# Shaping a minibinder for a DUF2513 protein

The target is a DUF2513 domain-containing protein from Bacillota, or possibly one domain of it: MGQLHIKGRILQLINENKALWDYEVADKILVEYNLTSDYWKKTVRVTLTDLYSSGLIESLEEKLDDGKHFEQDKILFKFAMTGFGLSRMRDTALL

The starting design is a 65-residue minibinder: MSEYIKELKELIRANGLDDDDADYVLNEFFELFENSDLSEEQIKKPFEFFKKVIPVLARLKKEKQ

The predicted pose of the binder on its target:
């Protein structure tokens, strides 16, 4: 149940919004799944790393955190679906 | 693992990042493995991700100055 369910929902959120910052994905997932701990924030970040590494999402923009999101001077990524990612979503009925 | 860390450190130095930035990158890399016993193949994807992060971080730090 766990990781795969959230992974699919993350792809849906990015697709529905055209692009999302990593902290926006985390905020939406934590609210939607009623999660509150730093464990789940890390889980979302690890999941995004996996999706990026697998070629399903790409980074459109990067910036440094000014302390408002995760931690001062950590890198933030704005993610969007790749064409391969959209094809994978269709094949696994996430669309 | 020690070879991945050595390569990341070399790339950090090559991009002119300071010790605080090095600590940040390496701690983030380590956190991916804290809760799991990963095979060498499973480590390769996060490693390639962090190799790309280092020059982006260096660019952003230069732009901030």
């Amino acid at each position: 149940m766990g990781q795969l369910h959230i992974k699919g929902r993350i792809l849906q959120l990015i697709n529905e919004n055209k692009a999302l910052w990593d902290y926006e994905v985390a905020d939406k997932i934590l609210v939607e799944y009623n999660l509150t701990s730093d464990y789940w924030k890390k889980t979302v970040r690890v999941t995004l790393t996996d999706l990026y590494s697998s070629g399903l999402i790409e980074s459109l923009e990067e910036k440094l955190d000014d302390g408002k999101h995760f931690e001062q001077d950590k890198i933030l990524f704005k993610f969007a679906m790749t064409g391969f990612g959209l094809s994978r979503m269709r094949d696994t009925a996430l669309l | 693992m020690s070879e991945y860390i050595k390569e990341l450190k070399e790339l950090i130095r090559a991009n002119g990042l300071d010790d605080d930035d090095a600590d940040y990158v390496l701690n983030e890399f380590f956190e991916l493995f804290e809760n799991s016993d990963l095979s060498e193949e499973q480590i390769k994807k996060p490693f390639e991700f962090f190799k790309k992060v280092i020059p982006v971080l260096a660019r952003l730090k230069k732009e901030k100055q």

The site spans a target helix, from Lys42 to Ser53, and neighbouring strands bearing Glu62, Leu64, Asp73, Lys74, Ile75 and Phe77. The binder meets it with its second and third helices, mixing nonpolar contacts with salt bridges. All structures and outcomes here come from computation, not from experiment.

Every substitution is in the binder, and each variant is built on and compared with the best design so far.

## 1. Glu28Val, Leu60Ala, Lys61Val, Lys64Gln

Q: Are these four substitutions a gain, a loss or a wash?

A: A large predicted loss, with no reliable bound structure. They remove the binder's salt bridges from Glu28 to target Arg45 and Lys74, and from Lys61 and Lys64 to target Asp73. They also shorten Leu60, which lies against the target strands. Any of these could contribute, and the starting design stays.

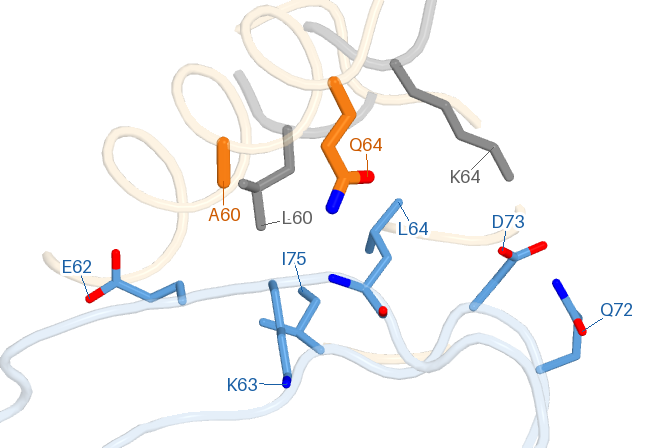
Leu60Ala and Lys64Gln near target Leu64, Asp73 and Ile75, with old side chains gray, new ones orange and target residues blue. Dashes in these pictures mark polar contacts in a single prediction; the text goes by what most predictions agree on, which may be fewer bonds.

## 2. Lys45Arg

Q: Does Lys45Arg hurt binding?

A: No, predicted binding is essentially unchanged. In helix 3, the lysine rests on target Ser53. Arginine forms a salt bridge with target Asp50 and hydrogen bonds with Ser53 and Ser54. These bring no clear advantage, perhaps because water competes for the same groups, and the substitution is not kept.

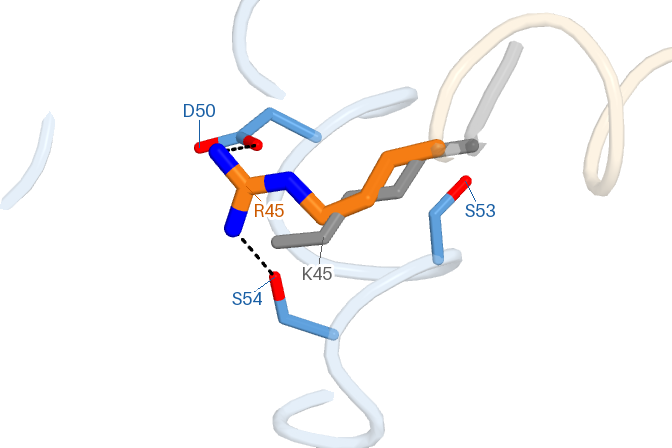
Lys45Arg with target Asp50, Ser53 and Ser54.

## 3. Val56Tyr

Q: Does Val56Tyr impair binding to the target?

A: Yes, binding is predicted to suffer. This helix 3 valine touches target Glu62 and Ile75, and tyrosine also reaches Phe77. The contacts alone don't explain the decline, though a rigid ring may fit less comfortably here than an aliphatic side chain. Valine stays.

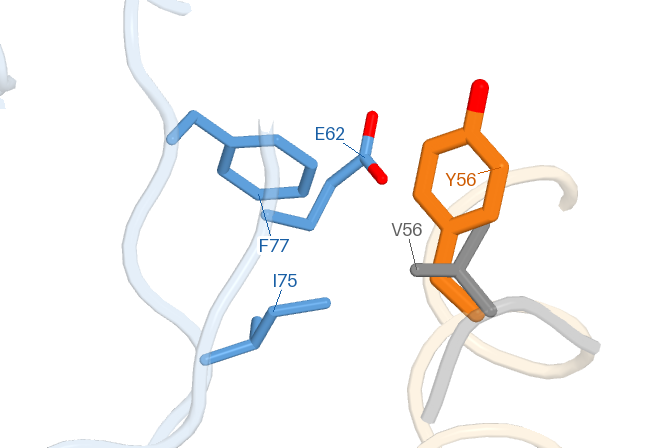
Val56Tyr with target Glu62, Ile75 and Phe77.

## 4. Phe49Leu

Q: Would the Phe49Leu variant bind more weakly than the best design so far, or more strongly?

A: More weakly, the prediction says. From helix 3, Phe49 nestles against target Thr49, Tyr52 and Phe77. Leucine keeps Thr49 and Tyr52 but falls short of Phe77, suggesting that the ring's reach matters in this aromatic patch. Phenylalanine stays.

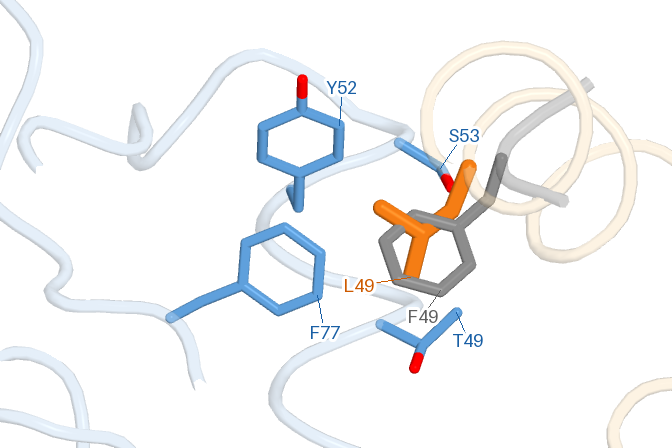
Phe49Leu with target Thr49, Tyr52, Ser53 and Phe77.

## 5. Ile12Leu, Leu38Tyr, Lys45Leu, Val56Leu

Q: As a quick check, is this set a gain, a loss or a wash?

A: A predicted gain, and all four are carried forward. Loop position 38, previously without a lasting contact, now hydrogen-bonds to target Asp50. Binder Leu56 adds target Phe77 to Glu62 and Ile75, while Leu45 still rests on target Ser53. Position 12, in helix 1, remains outside the interface.

Elsewhere, binder Leu32 shifts from target Val46 to Asp50, binder Phe50 meets target Thr49, and binder Tyr24 hydrogen-bonds to target Arg45. Binder Arg59 loses its salt bridge to target Glu62. No single substitution can claim the credit.

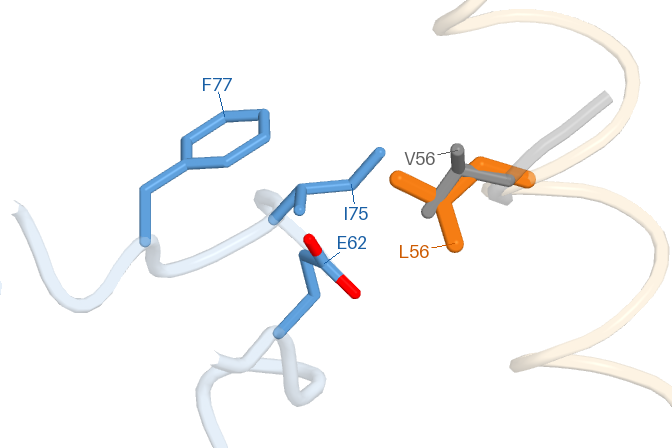
Val56Leu with target Glu62, Ile75 and Phe77.

## 6. Glu31Arg

Q: Does Glu31Arg hurt binding?

A: No, modelled binding stays about level. The helix 2 glutamate pairs with target Lys42. Arginine puts a like charge beside that lysine, but still leans on it and also touches target Val46. The salt bridge seems dispensable, or the new packing offsets it. Glutamate stays.

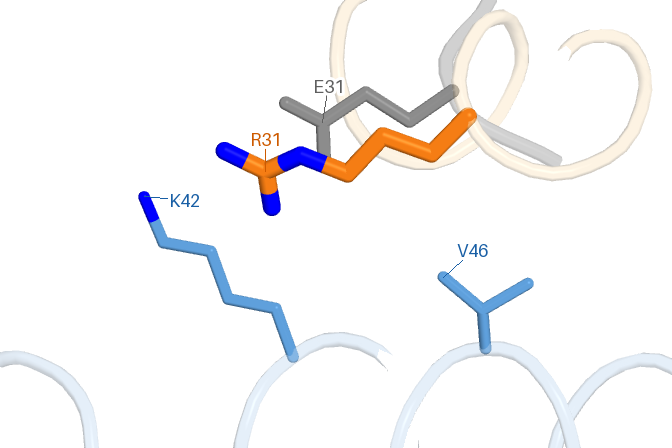
Glu31Arg with target Lys42 and Val46.

## 7. Glu31Thr, Phe50Ala, Leu57Phe, Arg59Tyr

Q: Do these substitutions impair binding?

A: Yes, severely in the prediction, so none is kept. Binder position 31 loses target Lys42, position 50 loses target Thr49, and position 59 loses its faint touch on target Glu62. Phe57 keeps target Ile75 and adds Leu64. Since position 31 has already tolerated losing its salt bridge, the helix 3 changes are plausible suspects, though none is isolated.

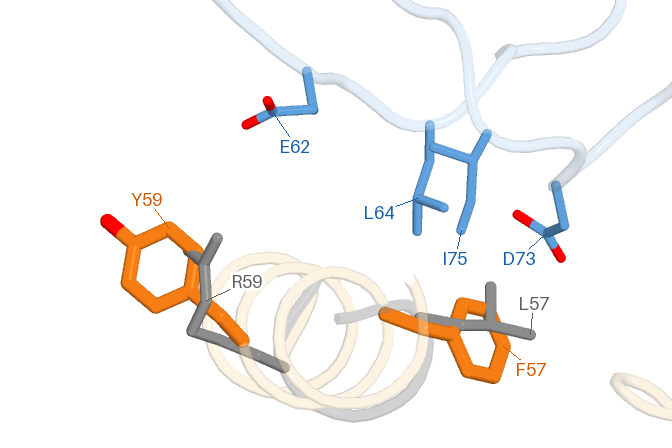
Leu57Phe and Arg59Tyr near target Glu62, Leu64, Asp73 and Ile75.

## 8. Leu45Arg, Phe50Ile, Leu56Phe, Leu57Ala

Q: Would this variant bind more weakly or more strongly?

A: Far more weakly, by prediction, and its placement on the target is uncertain. All four substitutions alter helix 3 residues that touch the target, at Ser53, Thr49 and the strand surface around Ile75. Arginine at position 45 is neutral in variant 2, so reshaping the other nonpolar side chains may be the trouble. The set is dropped.

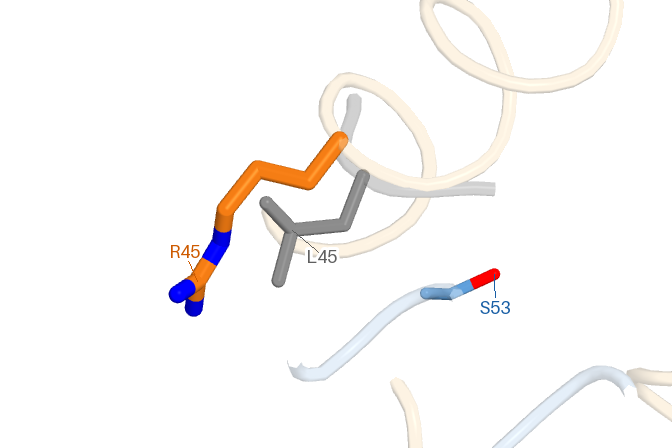
Leu45Arg near target Ser53, with the variant laid onto the earlier design's pose.

## 9. Ser36Phe

Q: Is Ser36Phe a gain, a loss or a wash?

A: A large predicted gain, making this the best design so far. The serine, in the loop between helices 2 and 3, only grazes target Asp50. Phenylalanine spreads across target Lys7, Val46, Thr47 and Asp50, and binder Leu32 and Asn35 also settle against Val46. The ring probably covers nonpolar surface that serine leaves open, including the carbon portions of the lysine and threonine.

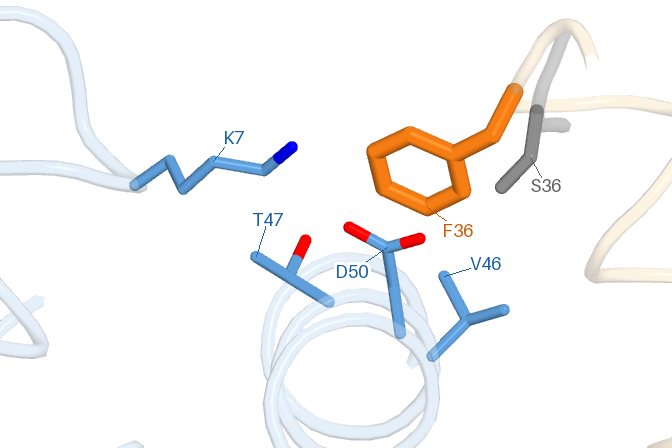
Ser36Phe with target Lys7, Val46, Thr47 and Asp50.

## 10. Phe36Gln, Tyr38Arg, Lys52Glu, Leu60Phe

Q: Do these substitutions hurt binding?

A: Yes, predicted binding drops sharply. Gln36 only brushes target Val46, giving up the ring's broad contact. Arg38 trades a hydrogen bond for a salt bridge to target Asp50, Glu52 newly touches target Tyr52, and Phe60 adds target Glu62 to its strand contacts. Given variant 9, losing Phe36 is a likely contributor. None is kept.

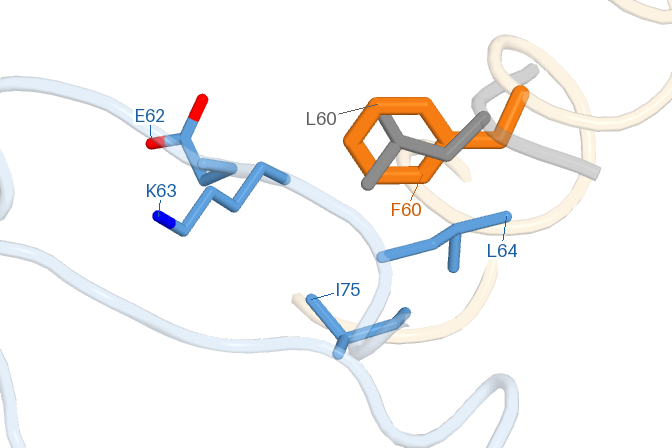
Leu60Phe with target Glu62, Lys63, Leu64 and Ile75.

## 11. Asp21Glu, Phe36Tyr, Phe49Trp, Lys61Glu

Q: Does this combination impair binding?

A: Yes, the predicted impairment is large, and no dependable complex emerges. Both binder phenylalanines grow, and the partner of target Lys74 at position 21 lengthens. Position 61 turns negative where the lysine lies against target Asp73. Crowding or repulsion could be responsible, but the effects cannot be separated. The set is discarded.

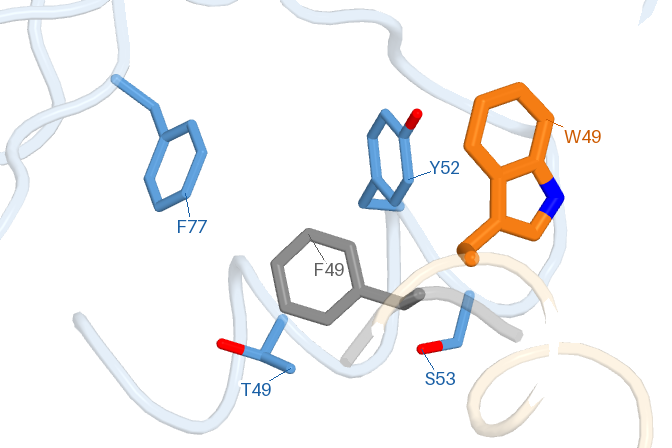
Phe49Trp near target Thr49, Tyr52 and Phe77, with the variant laid onto the earlier design's pose.

## 12. Leu32Ala, Tyr38Phe, Ile43Ala, Leu56Val

Q: Would this variant bind more weakly or more strongly?

A: Much more weakly, most likely, going by the model. Binder Leu32 covers target Val46, Thr49 and Asp50, whereas alanine scarcely reaches Val46. Phe38 touches Val46 but lacks the hydroxyl for bonding to Asp50. Val56 retains target Glu62 and Ile75, and position 43 stays off the interface. A looser fit on the target helix is one plausible reading, and none is kept.

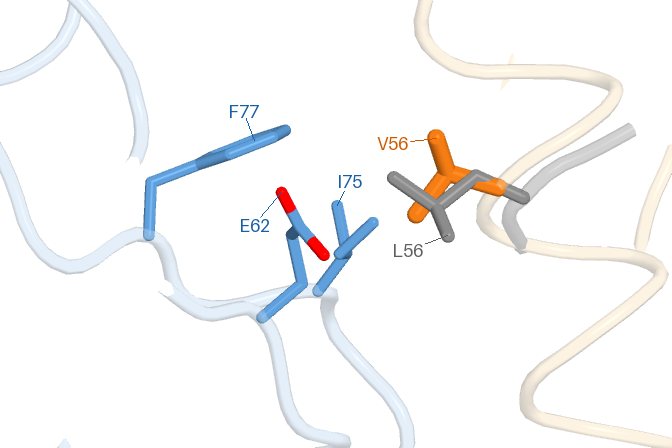
Leu56Val with target Glu62, Ile75 and Phe77.

## 13. Lys64Arg

Q: Is Lys64Arg a gain, a loss or a wash?

A: A predicted wash. At the end of helix 3, either residue lies against target Leu64 and forms a salt bridge with target Asp73. A long, positive side chain seems sufficient, and lysine stays.

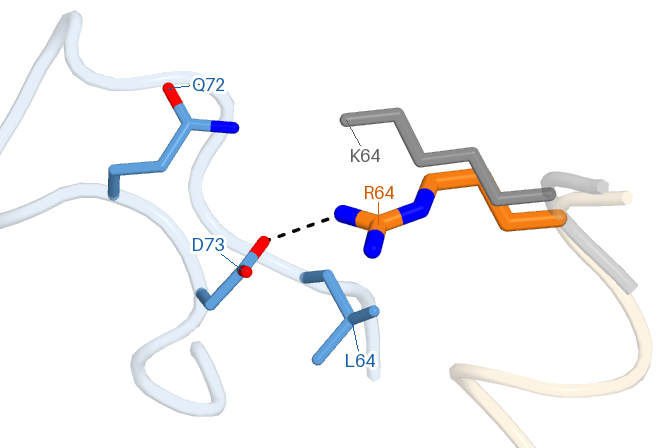
Lys64Arg with target Leu64, Gln72 and Asp73.

## 14. Leu32Lys

Q: Does Leu32Lys hurt binding?

A: Yes, badly, according to the prediction. The helix 2 lysine keeps target Val46, but replaces leucine's packing on Thr49 and Asp50 with a hydrogen bond and a salt bridge. Binder Phe36 loses target Thr47, and binder Asn35 loses Val46. The new bonds probably fail to repay the cost of tucking a charge into this snug patch. Leucine stays.

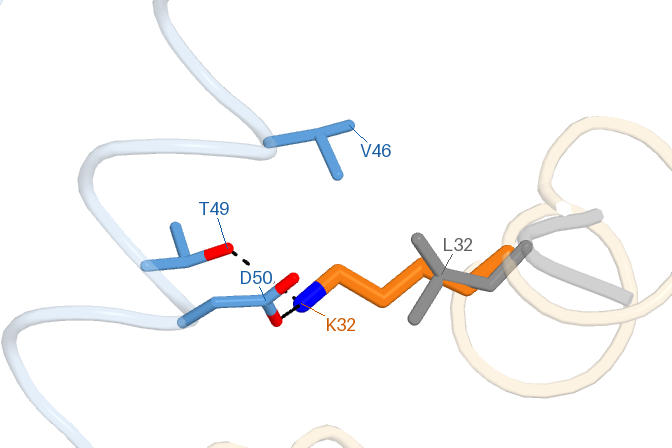
Leu32Lys with target Val46, Thr49 and Asp50, with the old binder laid onto the new pose.

## 15. Glu31Ala, Asn35Ser, Pro46Val, Lys64Arg

Q: Do these substitutions impair binding?

A: Yes, predicted binding is greatly impaired, with no trustworthy docked arrangement. Lys64Arg is neutral alone, and binder Glu31 makes only glancing contact. Suspicion therefore leans toward binder Asn35, which rests on target Val46, and binder Pro46, which meets target Ser53 and may shape helix 3. The set is not kept.

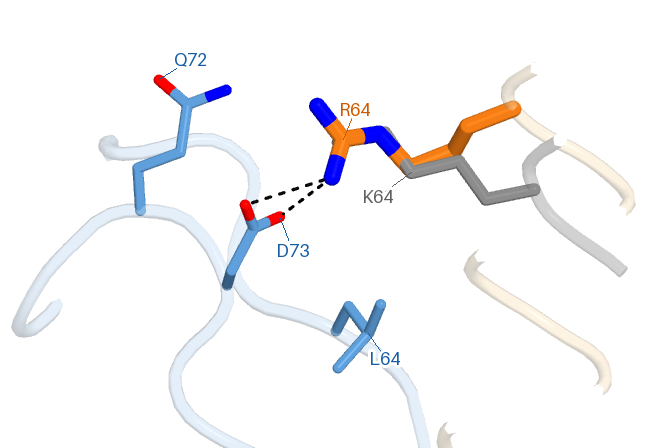
Lys64Arg with target Leu64, Gln72 and Asp73.

## 16. Tyr24Lys, Asn35Leu, Phe36Met, Phe49Leu

Q: Would this variant bind more weakly or more strongly?

A: It is expected to bind far more weakly, and the model cannot place it with confidence. Position 24 swaps a ring lying on target Glu71 and Lys74 for a positive charge, and position 35 changes beside target Val46. Both Phe36 and Phe49 lose their rings, which variants 9 and 4 suggest are valuable. None is kept.

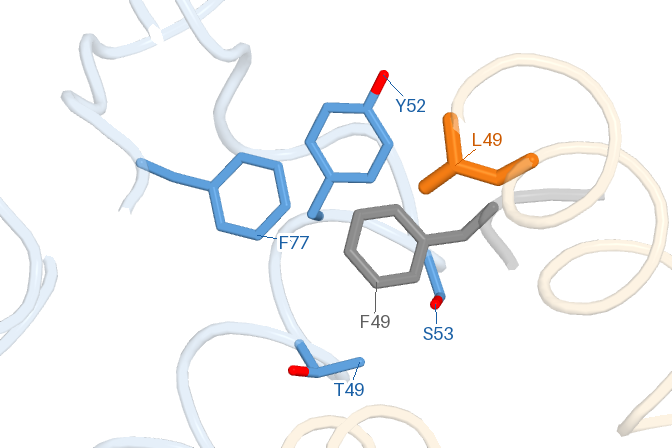
Phe49Leu near target Thr49, Tyr52 and Phe77, with the variant laid onto the earlier design's pose.

## What the target wants

The best design overall is variant 9, carrying Ile12Leu, Ser36Phe, Leu38Tyr, Lys45Leu and Val56Leu: MSEYIKELKELLRANGLDDDDADYVLNEFFELFENFDYSEEQIKLPFEFFKKVIPLLARLKKEKQ

It is predicted to bind far better than the starting design, with a confidently modelled interface.

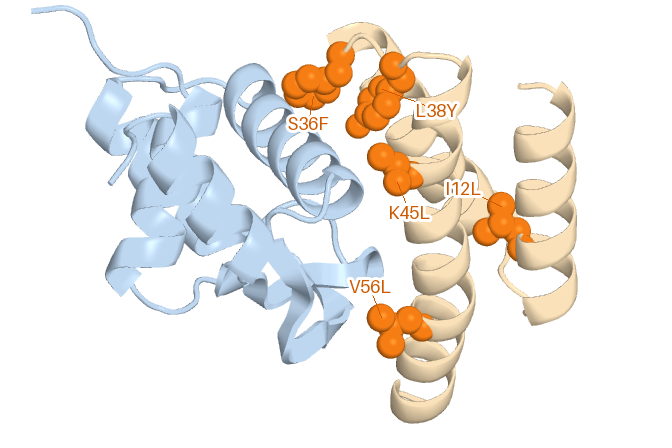
The final complex, with the target pale blue, the binder pale orange and side chains that differ from the start as orange spheres.

The predictions favor close nonpolar packing. The clearest evidence supports binder Phe36 over target Lys7, Val46, Thr47 and Asp50, binder Leu32 alongside it, and binder Phe49 against target Tyr52 and Phe77. With less direct support, they favor binder Tyr38 bonding to target Asp50 and aliphatic side chains at binder positions 56 and 60 over target Ile75.

Charged pairs complete the modelled interface: binder Asp20 and Asp21 with target Lys74, binder Glu28 with target Arg45, and lysine or arginine at binder position 64 with target Asp73. Binder positions 31 and 45 appear tolerant.

The predictions argue against lysine at binder position 32, leucine at 49 and tyrosine at 56, and against assuming that an added salt bridge makes up for lost packing.